Client: My target is a class I SAM-dependent methyltransferase from the Patescibacteria group, possibly just one domain of it: MAKDTEFYNKISGRYSEDRYPDVANSYTQSFFNRRLELLVSAIKQTVLVQGSGLSVLEIGCADGVVLRKIYEVFNKNISYLVGLDISPKMIEVASRENSDVGILFKVRNDYKDLRKFNLILEVGVINYTESVSSEMAYAHSVLDDGGYYICSFAGTDSLLNRIKPGDKGYNNFLSYEEYEESIKEFFTIEKKIPVGFFVPLLWRLPALARFKQPIIENLFKYISPNLFHENIYVLRKK

My starting design is a 77-residue minibinder: MPSRSDYTPEDREHLSNLTRFVRLAVRSRGAENPVESVAEAMSAAAARVRAQGRIGPDADDEEVVDAVDDALLEALR

Computed backbone of the complex, before any changes:
């Protein structure tokens, strides 16, 4: 069992309530909402396959909130949606909470289907996996020609990881440059989207938390993208 | 977008302290790459706070940032 399974089993009952509230009251909640917003925007700007709908695989789907959002936003342009997670309890929650929509949820280690996808999502997951290269190889093997792989990574050179080195569950500790070298063995990087400019002294300002955080992030993403907590990568097969 | 009246005296004090910290970090660590000098100063403050036992091993991101904030404000006094 991967070392993250026990952790995610413990939090499965409250996962979406803690991360995606309607009104964000913390940096962490604001970060997850912003990341989801940027992910959906990236999908809208990057991928619609002519003559067919989206076939989406999400690796690390948790309780299914991201795939649910994809279903709601892209509705009639969906062929099929598959969500994988290492946690059986997360898959149980995802299946129950999304029983009204056609999404297949499976425990990752039980999923043996060889079907391919034109969109693969792996956001907030790769730092916890056993290796970056095995994630890249898997995604490459199940991605259609001309398809997109959208993933995210938290580099060790981010400001947050400098002041709080690594999450206790992280296995992959790479700078953004090192991570990008691993990616380039399998994929071309079409877009890099920084998320989360988490700065001591600055983030406590209430007006900044509600209004100026996107403005501040929009300014610094061009100057110092590697100080951001995560970067979302839009990738294509080589 | 908030008006100017949405900024409290506390908000204005925090911005002043940020400016003072940035100036201190650049002065002590170099002006050639000021963003990196600020990042290094914050990392050093976090290391000191951790060595002092002011951050527990299970502290979340906000608890860590709050403790670093307190240490930075103490250093400015």
């Amino acid at each position: 069992m991967a070392k993250d399974t026990e952790f995610y089993n413990k939090i499965s009952g409250r996962y979406s309530e803690d991360r995606y509230p309607d009104v964000a009251n913390s940096y962490t909640q604001s970060f997850f909402n912003r990341r989801l917003e940027l992910l959906v925007s990236a999908i809208k700007q990057t991928v619609l396959v002519q003559g067919s709908g989206l076939s989406v695989l999400e690796i690390g789907c948790a309780d299914g909130v991201v795939l649910r959002k994809i279903y709601e936003v892209f509705n009639k342009n969906i062929s099929y949606l598959v969500g994988l997670d290492i946690s059986p309890k997360m898959i149980e929650v995802a299946s129950r909470e999304n029983s009204d929509v056609g999404i297949l949820f499976k425990v990752r280690n039980d999923y043996k289907d060889l079907r391919k996808f034109n969109l693969i999502l792996e956001v907030g997951v790769i730092n916890y996996t056993e290796s970056v290269s095995s994630e890249m190889a898997y995604a490459h093997s199940v991605l259609d020609d001309g398809g997109y792989y959208i993933c995210s990574f938290a580099g060790t050179d981010s400001l947050l990881n400098r002041i709080k080195p690594g999450d206790k569950g992280y296995n992959n500790f790479l700078s953004y440059e090192e991570y990008e070298e691993s990616i380039k063995e399998f994929f071309t990087i079409e877009k890099k989207i920084p998320v989360g400019f988490f700065v001591p002294l600055l983030w406590r300002l209430p007006a900044l938390a509600r209004f100026k955080q996107p403005i501040i992030e929009n300014l610094f993403k061009y100057i110092s993208p590697n100080l951001f907590h995560e970067n979302i990568y839009v990738l294509r097969k080589k | 977008m908030p008006s100017r009246s949405d900024y409290t005296p506390e908000d204005r004090e925090h911005l002043s302290n940020l400016t003072r910290f940035v100036r201190l970090a650049v002065r002590s660590r170099g002006a050639e790459n000021p963003v990196e000098s600020v990042a290094e100063a914050m990392s050093a403050a976090a290391a000191r706070v951790r060595a002092q036992g002011r951050i527990g091993p299970d502290a979340d991101d906000e608890e860590v940032v709050d403790a670093v904030d307190d240490a930075l404000l103490e250093a400015l006094r």

What is the site like?

Consultant: The binder's three helices meet a largely hydrophobic target loop, Phe198 to Leu205, and a helical patch carrying target Leu159 and Ile163. Target Arg162, Lys164 and Arg204 add positive charge. Every structure and binding outcome here comes from computation rather than experiment.

Client: Does the variant with His14→Trp in helix 1 and Asp69→Phe in helix 3 gain or lose affinity?

Consultant: It loses a great deal of predicted affinity and has no reliable pose. Binder His14 originally rests against target Arg204, while binder Asp69 forms a salt bridge with that arginine and a hydrogen bond to the target Leu201 backbone. Phenylalanine can make neither bond, a plausible cost, though either mutation could be responsible.

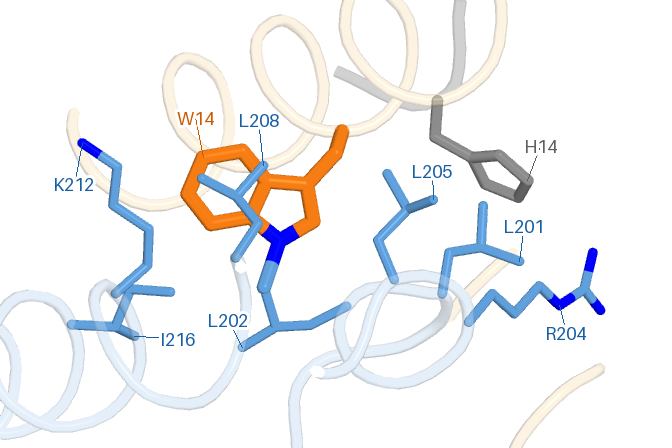
His14→Trp is shown near target Leu201, Arg204 and Leu205, with the old side chain gray, the new one orange and target residues blue. Each close-up shows one of several predicted models, with close polar atoms joined by dashes; the text counts only contacts that most of the models share.

Client: Should I expect Leu15→Arg in helix 1 with Glu36→Lys in helix 2 to boost binding?

Consultant: No, expect a decline, with the binder's placement uncertain. Binder Leu15 has no steady contact to lose, but binder Glu36 pairs with target Arg162. Reversing that charge may turn attraction into repulsion, although the two mutations are not separated.

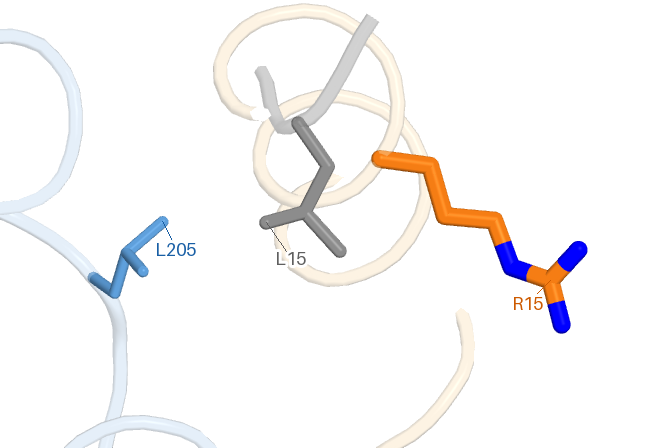
Leu15→Arg is shown with target Leu205.

Client: Is Val35→Lys with Glu36→Ser, both in helix 2, an improvement or a regression?

Consultant: A predicted regression, again without a dependable pose. Binder Val35 normally touches target Leu227, so this variant puts a charge at a hydrophobic contact while removing the acid that pairs with target Arg162. Either could hurt.

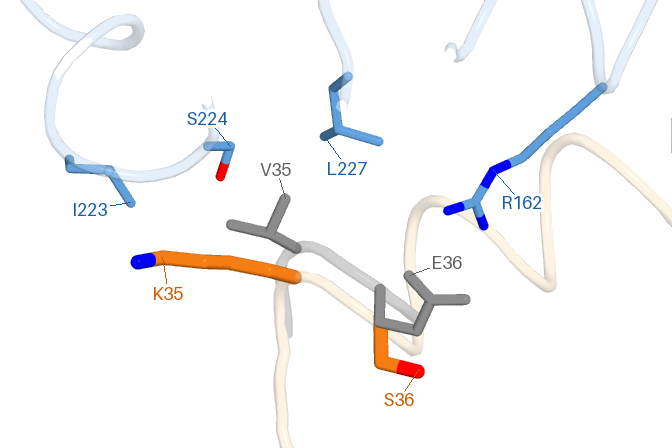
Val35→Lys and Glu36→Ser are laid onto the earlier pose beside target Arg162 and Leu227.

Client: Tell me whether Leu73→Phe in helix 3 gains or loses affinity.

Consultant: It loses predicted affinity. Binder Leu73 lies against target Leu201, and the variant cannot be placed with confidence. Perhaps the rigid ring fits poorly there.

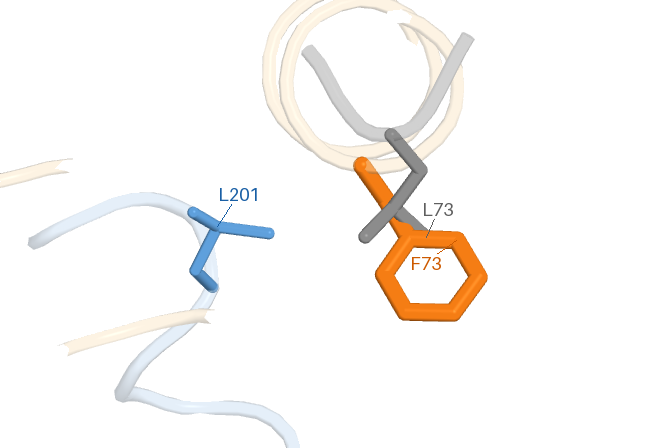
Leu73→Phe is laid onto the earlier pose beside target Leu201.

Client: Should I expect a boost from Met42→Val in helix 2?

Consultant: No, expect about the same binding. Valine keeps methionine's contacts with target Leu159 and Pro200 but misses Ile163, so a smaller hydrophobic group seems adequate.

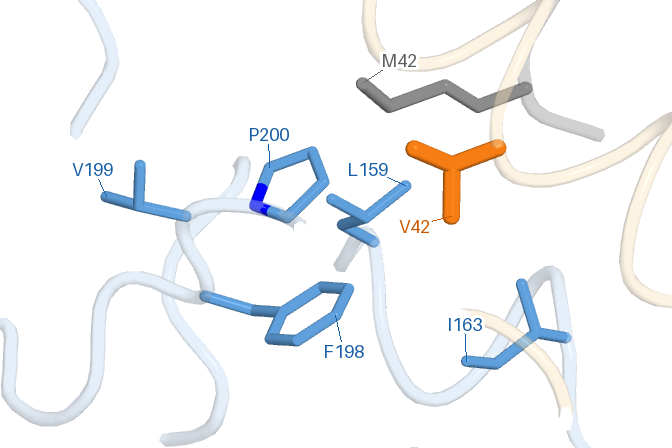
Met42→Val is shown with target Leu159, Ile163 and Pro200.

Client: Is Asp11→Val in helix 1 an improvement or a regression?

Consultant: Neither; it is predicted to perform on par. Both side chains touch target Leu205, suggesting that this contact is fairly indifferent to charge.

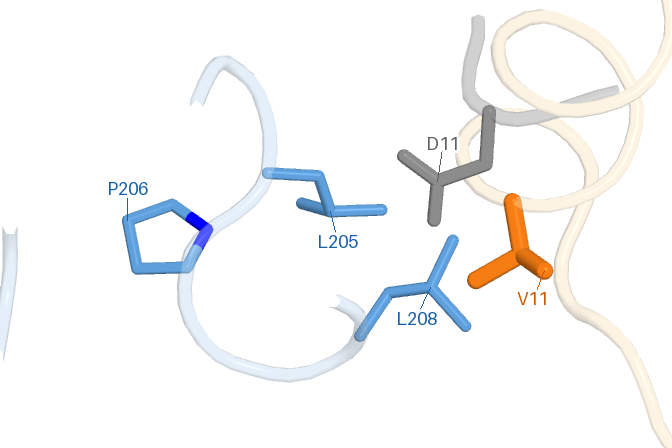
Asp11→Val is shown with target Leu205, Pro206 and Leu208.

Client: Does Asp58→Pro with Asp60→His, in the loop before helix 3, gain or lose affinity?

Consultant: Predicted affinity falls sharply, and no convincing pose emerges. The aspartates only graze target Lys168 and Lys164, respectively, so direct contacts hardly explain it. Losing negative charge near those lysines, or constraining the loop with proline, might matter.

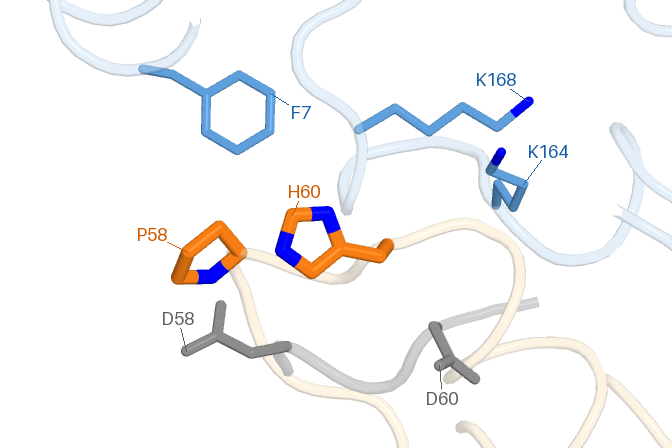
Asp58→Pro and Asp60→His are shown with target Lys164 and Lys168.

Client: Should Ala39→Val in helix 2 boost binding?

Consultant: No, expect little change. Valine keeps alanine's contact with target Arg162 and adds Leu159 and Leu227, while binder Leu15 reaches target Leu202. However, binder Val64 and Val65 lose target Ile163 and Phe198, respectively, which may cancel the gains. The starting design remains the running best.

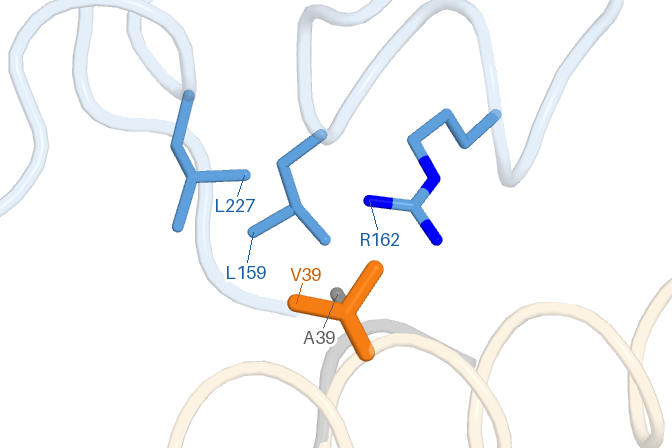
Ala39→Val is shown with target Leu159, Arg162 and Leu227.

Client: Is Ser43→Val in helix 2 an improvement or a regression?

Consultant: A predicted improvement, so Val43 enters the running best. Serine only brushes target Arg162 and Ile163, whereas valine packs against both, probably because it suits isoleucine and the hydrocarbon stem of arginine. Binder Asp61 also gains a hydrogen bond to target His229, binder Glu62 moves its hydrogen bond from target Ser26 to the Thr28 backbone, and binder Leu18 meets target Pro200.

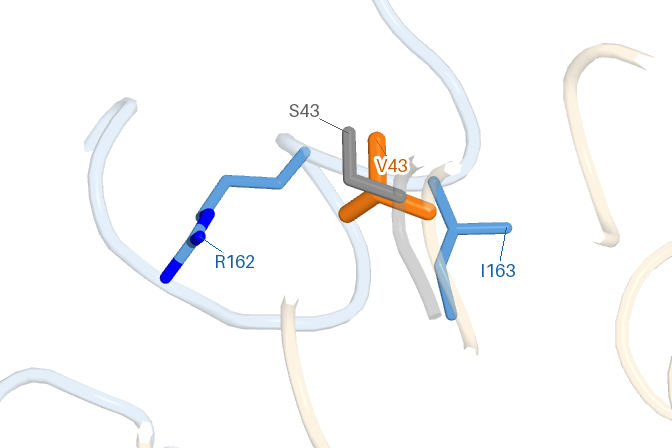
Ser43→Val is shown with target Arg162 and Ile163.

Client: Does Leu15→Glu gain or lose affinity?

Consultant: It loses predicted affinity. In the running best, binder Leu15 now touches target Leu205 and Leu208. Glutamate retains only Leu208, and its charge probably suits these oily neighbours poorly.

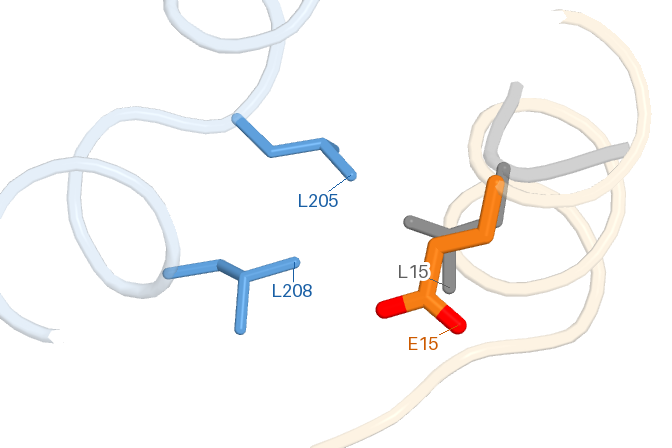
Leu15→Glu is shown with target Leu205 and Leu208.

Client: Should I expect Leu18→Phe in helix 1 with Val65→Met in helix 3 to boost binding?

Consultant: Yes, a boost is predicted, and both carry forward. Binder residue 18 expands from target Pro200 to include Val199 and Leu202, while binder residue 65 keeps target Phe198 and adds Ile163 and Trp203. A broad ring and a long, flexible chain plausibly cover this hydrophobic surface better, though neither earns separate credit. Binder Leu15, Phe21 and Glu62 also gain packing on the target loop, while some contacts with target Arg204 and His229 disappear.

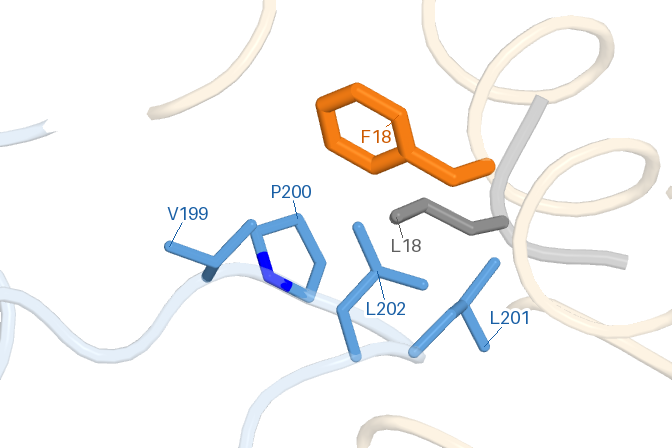
Leu18→Phe is shown with target Val199, Pro200, Leu201 and Leu202.

Client: Is Val64→Thr in helix 3 an improvement or a regression?

Consultant: Neither; modelled binding is on par, so valine stays. The similarly sized but more polar threonine trades target Lys164 for Leu160 and Ile163. Elsewhere, gains that include helix 2 touching target Phe220 may be offset by helix 1 losing packing on target Pro200 and Leu202.

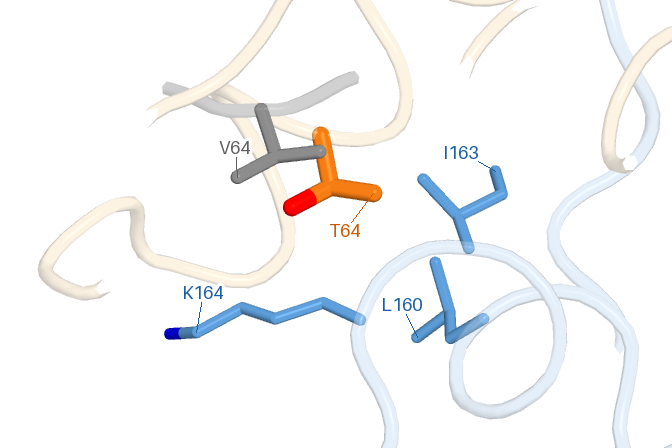
Val64→Thr is shown with target Leu160, Ile163 and Lys164.

Client: On this running best, does Leu73→Phe gain or lose affinity?

Consultant: It again loses predicted affinity. Leucine touches target Leu201, but phenylalanine finds no steady partner. Extra hydrophobic bulk apparently helps only where its shape fits.

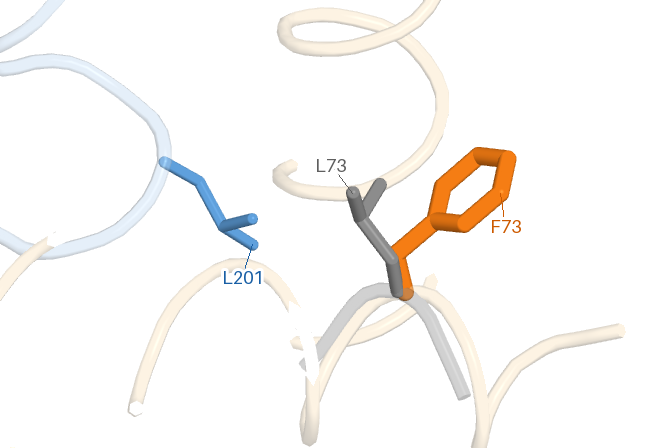
Leu73→Phe is shown with target Leu201.

Client: Should Arg50→Asn in helix 2 with Glu62→Pro in helix 3 boost binding?

Consultant: No, expect a steep decline, with no trustworthy pose. Binder Arg50 hydrogen-bonds to the target Ile163 backbone, which asparagine may be too short to reach. Binder Glu62 hydrogen-bonds to target Thr28, touches Trp203 and forms a salt bridge with Arg204. Proline cannot replace those polar bonds and may distort the helix, but the blame cannot be divided.

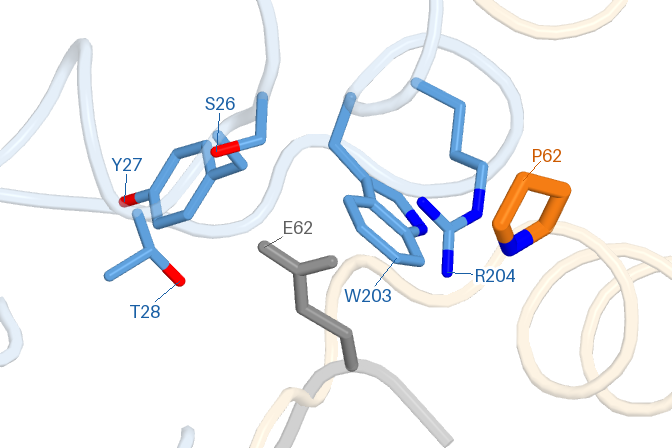
Glu62→Pro is laid onto the earlier pose near target Thr28, Trp203 and Arg204.

Client: Is Leu73→Val an improvement or a regression?

Consultant: Neither; predicted binding is similar, and leucine stays. The shorter valine only skims target Leu201. Since loosening that contact costs little, phenylalanine's trouble may be bulk more than lost packing.

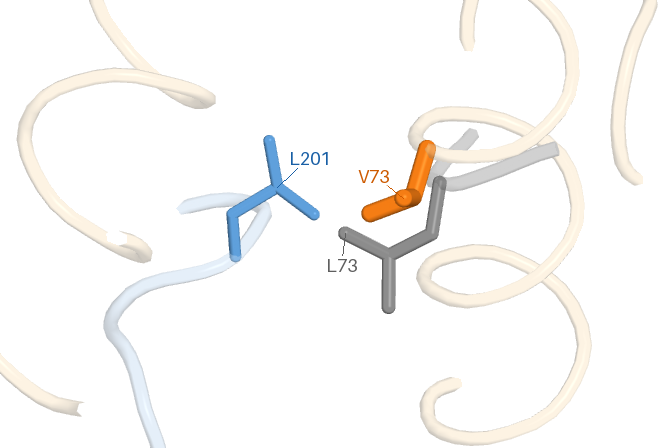
Leu73→Val is shown with target Leu201.

Client: Tell me whether Leu15→Trp gains or loses affinity.

Consultant: It gains predicted affinity and joins the running best. Tryptophan keeps leucine's current contact with target Leu202 and adds Lys212. Its wide ring can plausibly lie along lysine's hydrocarbon chain while staying compatible with the leucines, as glutamate apparently does not.

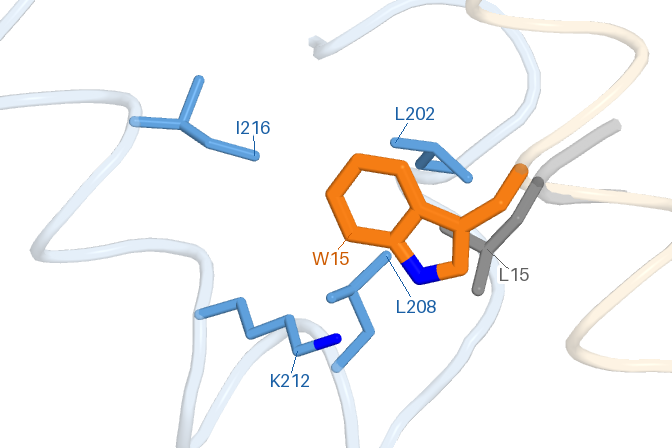
Leu15→Trp is shown with target Leu202, Leu208, Lys212 and Ile216.

Client: Should I expect a boost from Val38→Ile in helix 2 together with Val64→Thr?

Consultant: No, expect a decline. Binder Val38 scarcely reaches target Pro200, while isoleucine meets target Phe220, and binder Thr64 again swaps target Lys164 for Leu160 and Ile163. Despite other new packing, binder Glu36 loses its salt bridge, Glu62 its bond to the target Thr28 backbone, and Met65 its contact with target Ile163. Those losses may outweigh the gains. Val64→Thr alone is neutral on an earlier design, which hints at Ile38 or the combination without settling it.

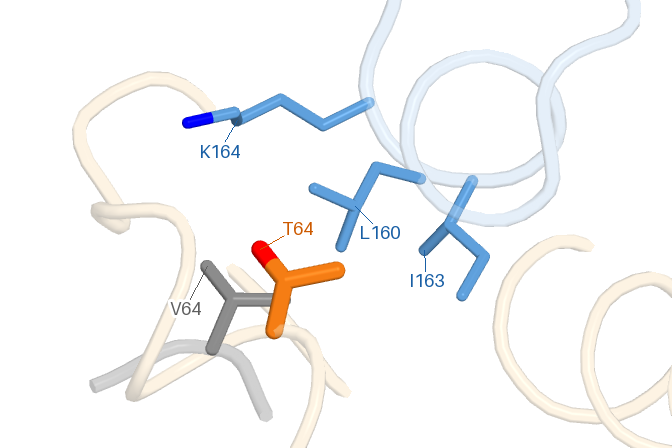
Val64→Thr is shown with target Leu160, Ile163 and Lys164.

Client: Is Met42→Arg an improvement or a regression?

Consultant: A large predicted regression, leaving no credible pose. Methionine sits among target Leu159, Ile163 and Pro200. Since valine is tolerated here, the likely problem is forcing a long, charged side chain into a hydrophobic patch near target Arg162.

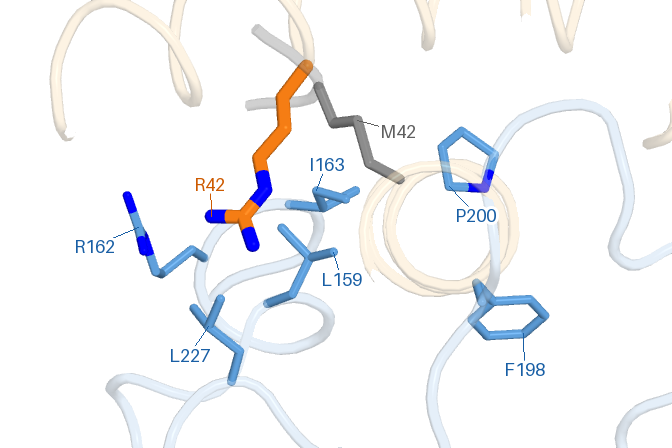
Met42→Arg is laid onto the earlier pose among target Leu159, Arg162, Ile163 and Pro200.

Client: Which design is best overall?

Consultant: The one carrying Leu15→Trp, Leu18→Phe, Ser43→Val and Val65→Met. It is predicted to bind far better than the start, with a confidently modelled interface: MPSRSDYTPEDREHWSNFTRFVRLAVRSRGAENPVESVAEAMVAAAARVRAQGRIGPDADDEEVMDAVDDALLEALR

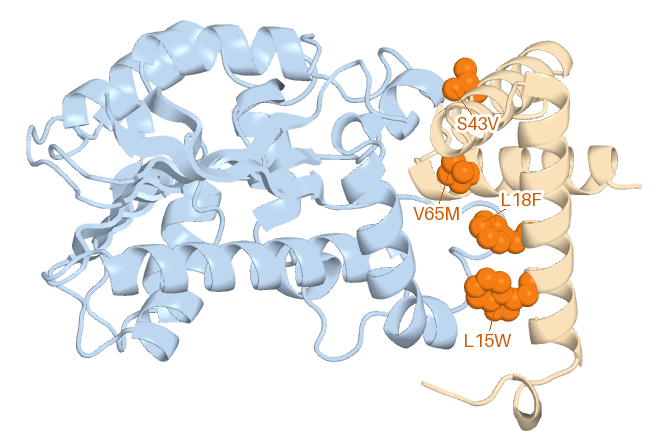
The final complex shows the target in pale blue, the binder in pale orange and side chains that differ from the start as orange spheres.

Client: What does this target want from a binder?

Consultant: The predictions favor well-fitted hydrophobic packing. That means tryptophan at binder position 15, and Phe18 together with Met65, against the target's Phe198 to Trp203 stretch. Facing the target's helical patch, they favor valine at binder position 43 and methionine or valine at 42. Leucine or valine suits binder position 73, beside target Leu201.

They also favor keeping the surrounding polar groups, although that evidence comes from contacts and paired mutations. Binder Glu36, Asp61 and Glu62 meet the target's arginines and lysines, while binder Arg50 and Asp69 hydrogen-bond to its backbone. Avoid glutamate at binder position 15, arginine at 42 and phenylalanine at 73, and be wary of stripping acids from the interface or the loop before helix 3.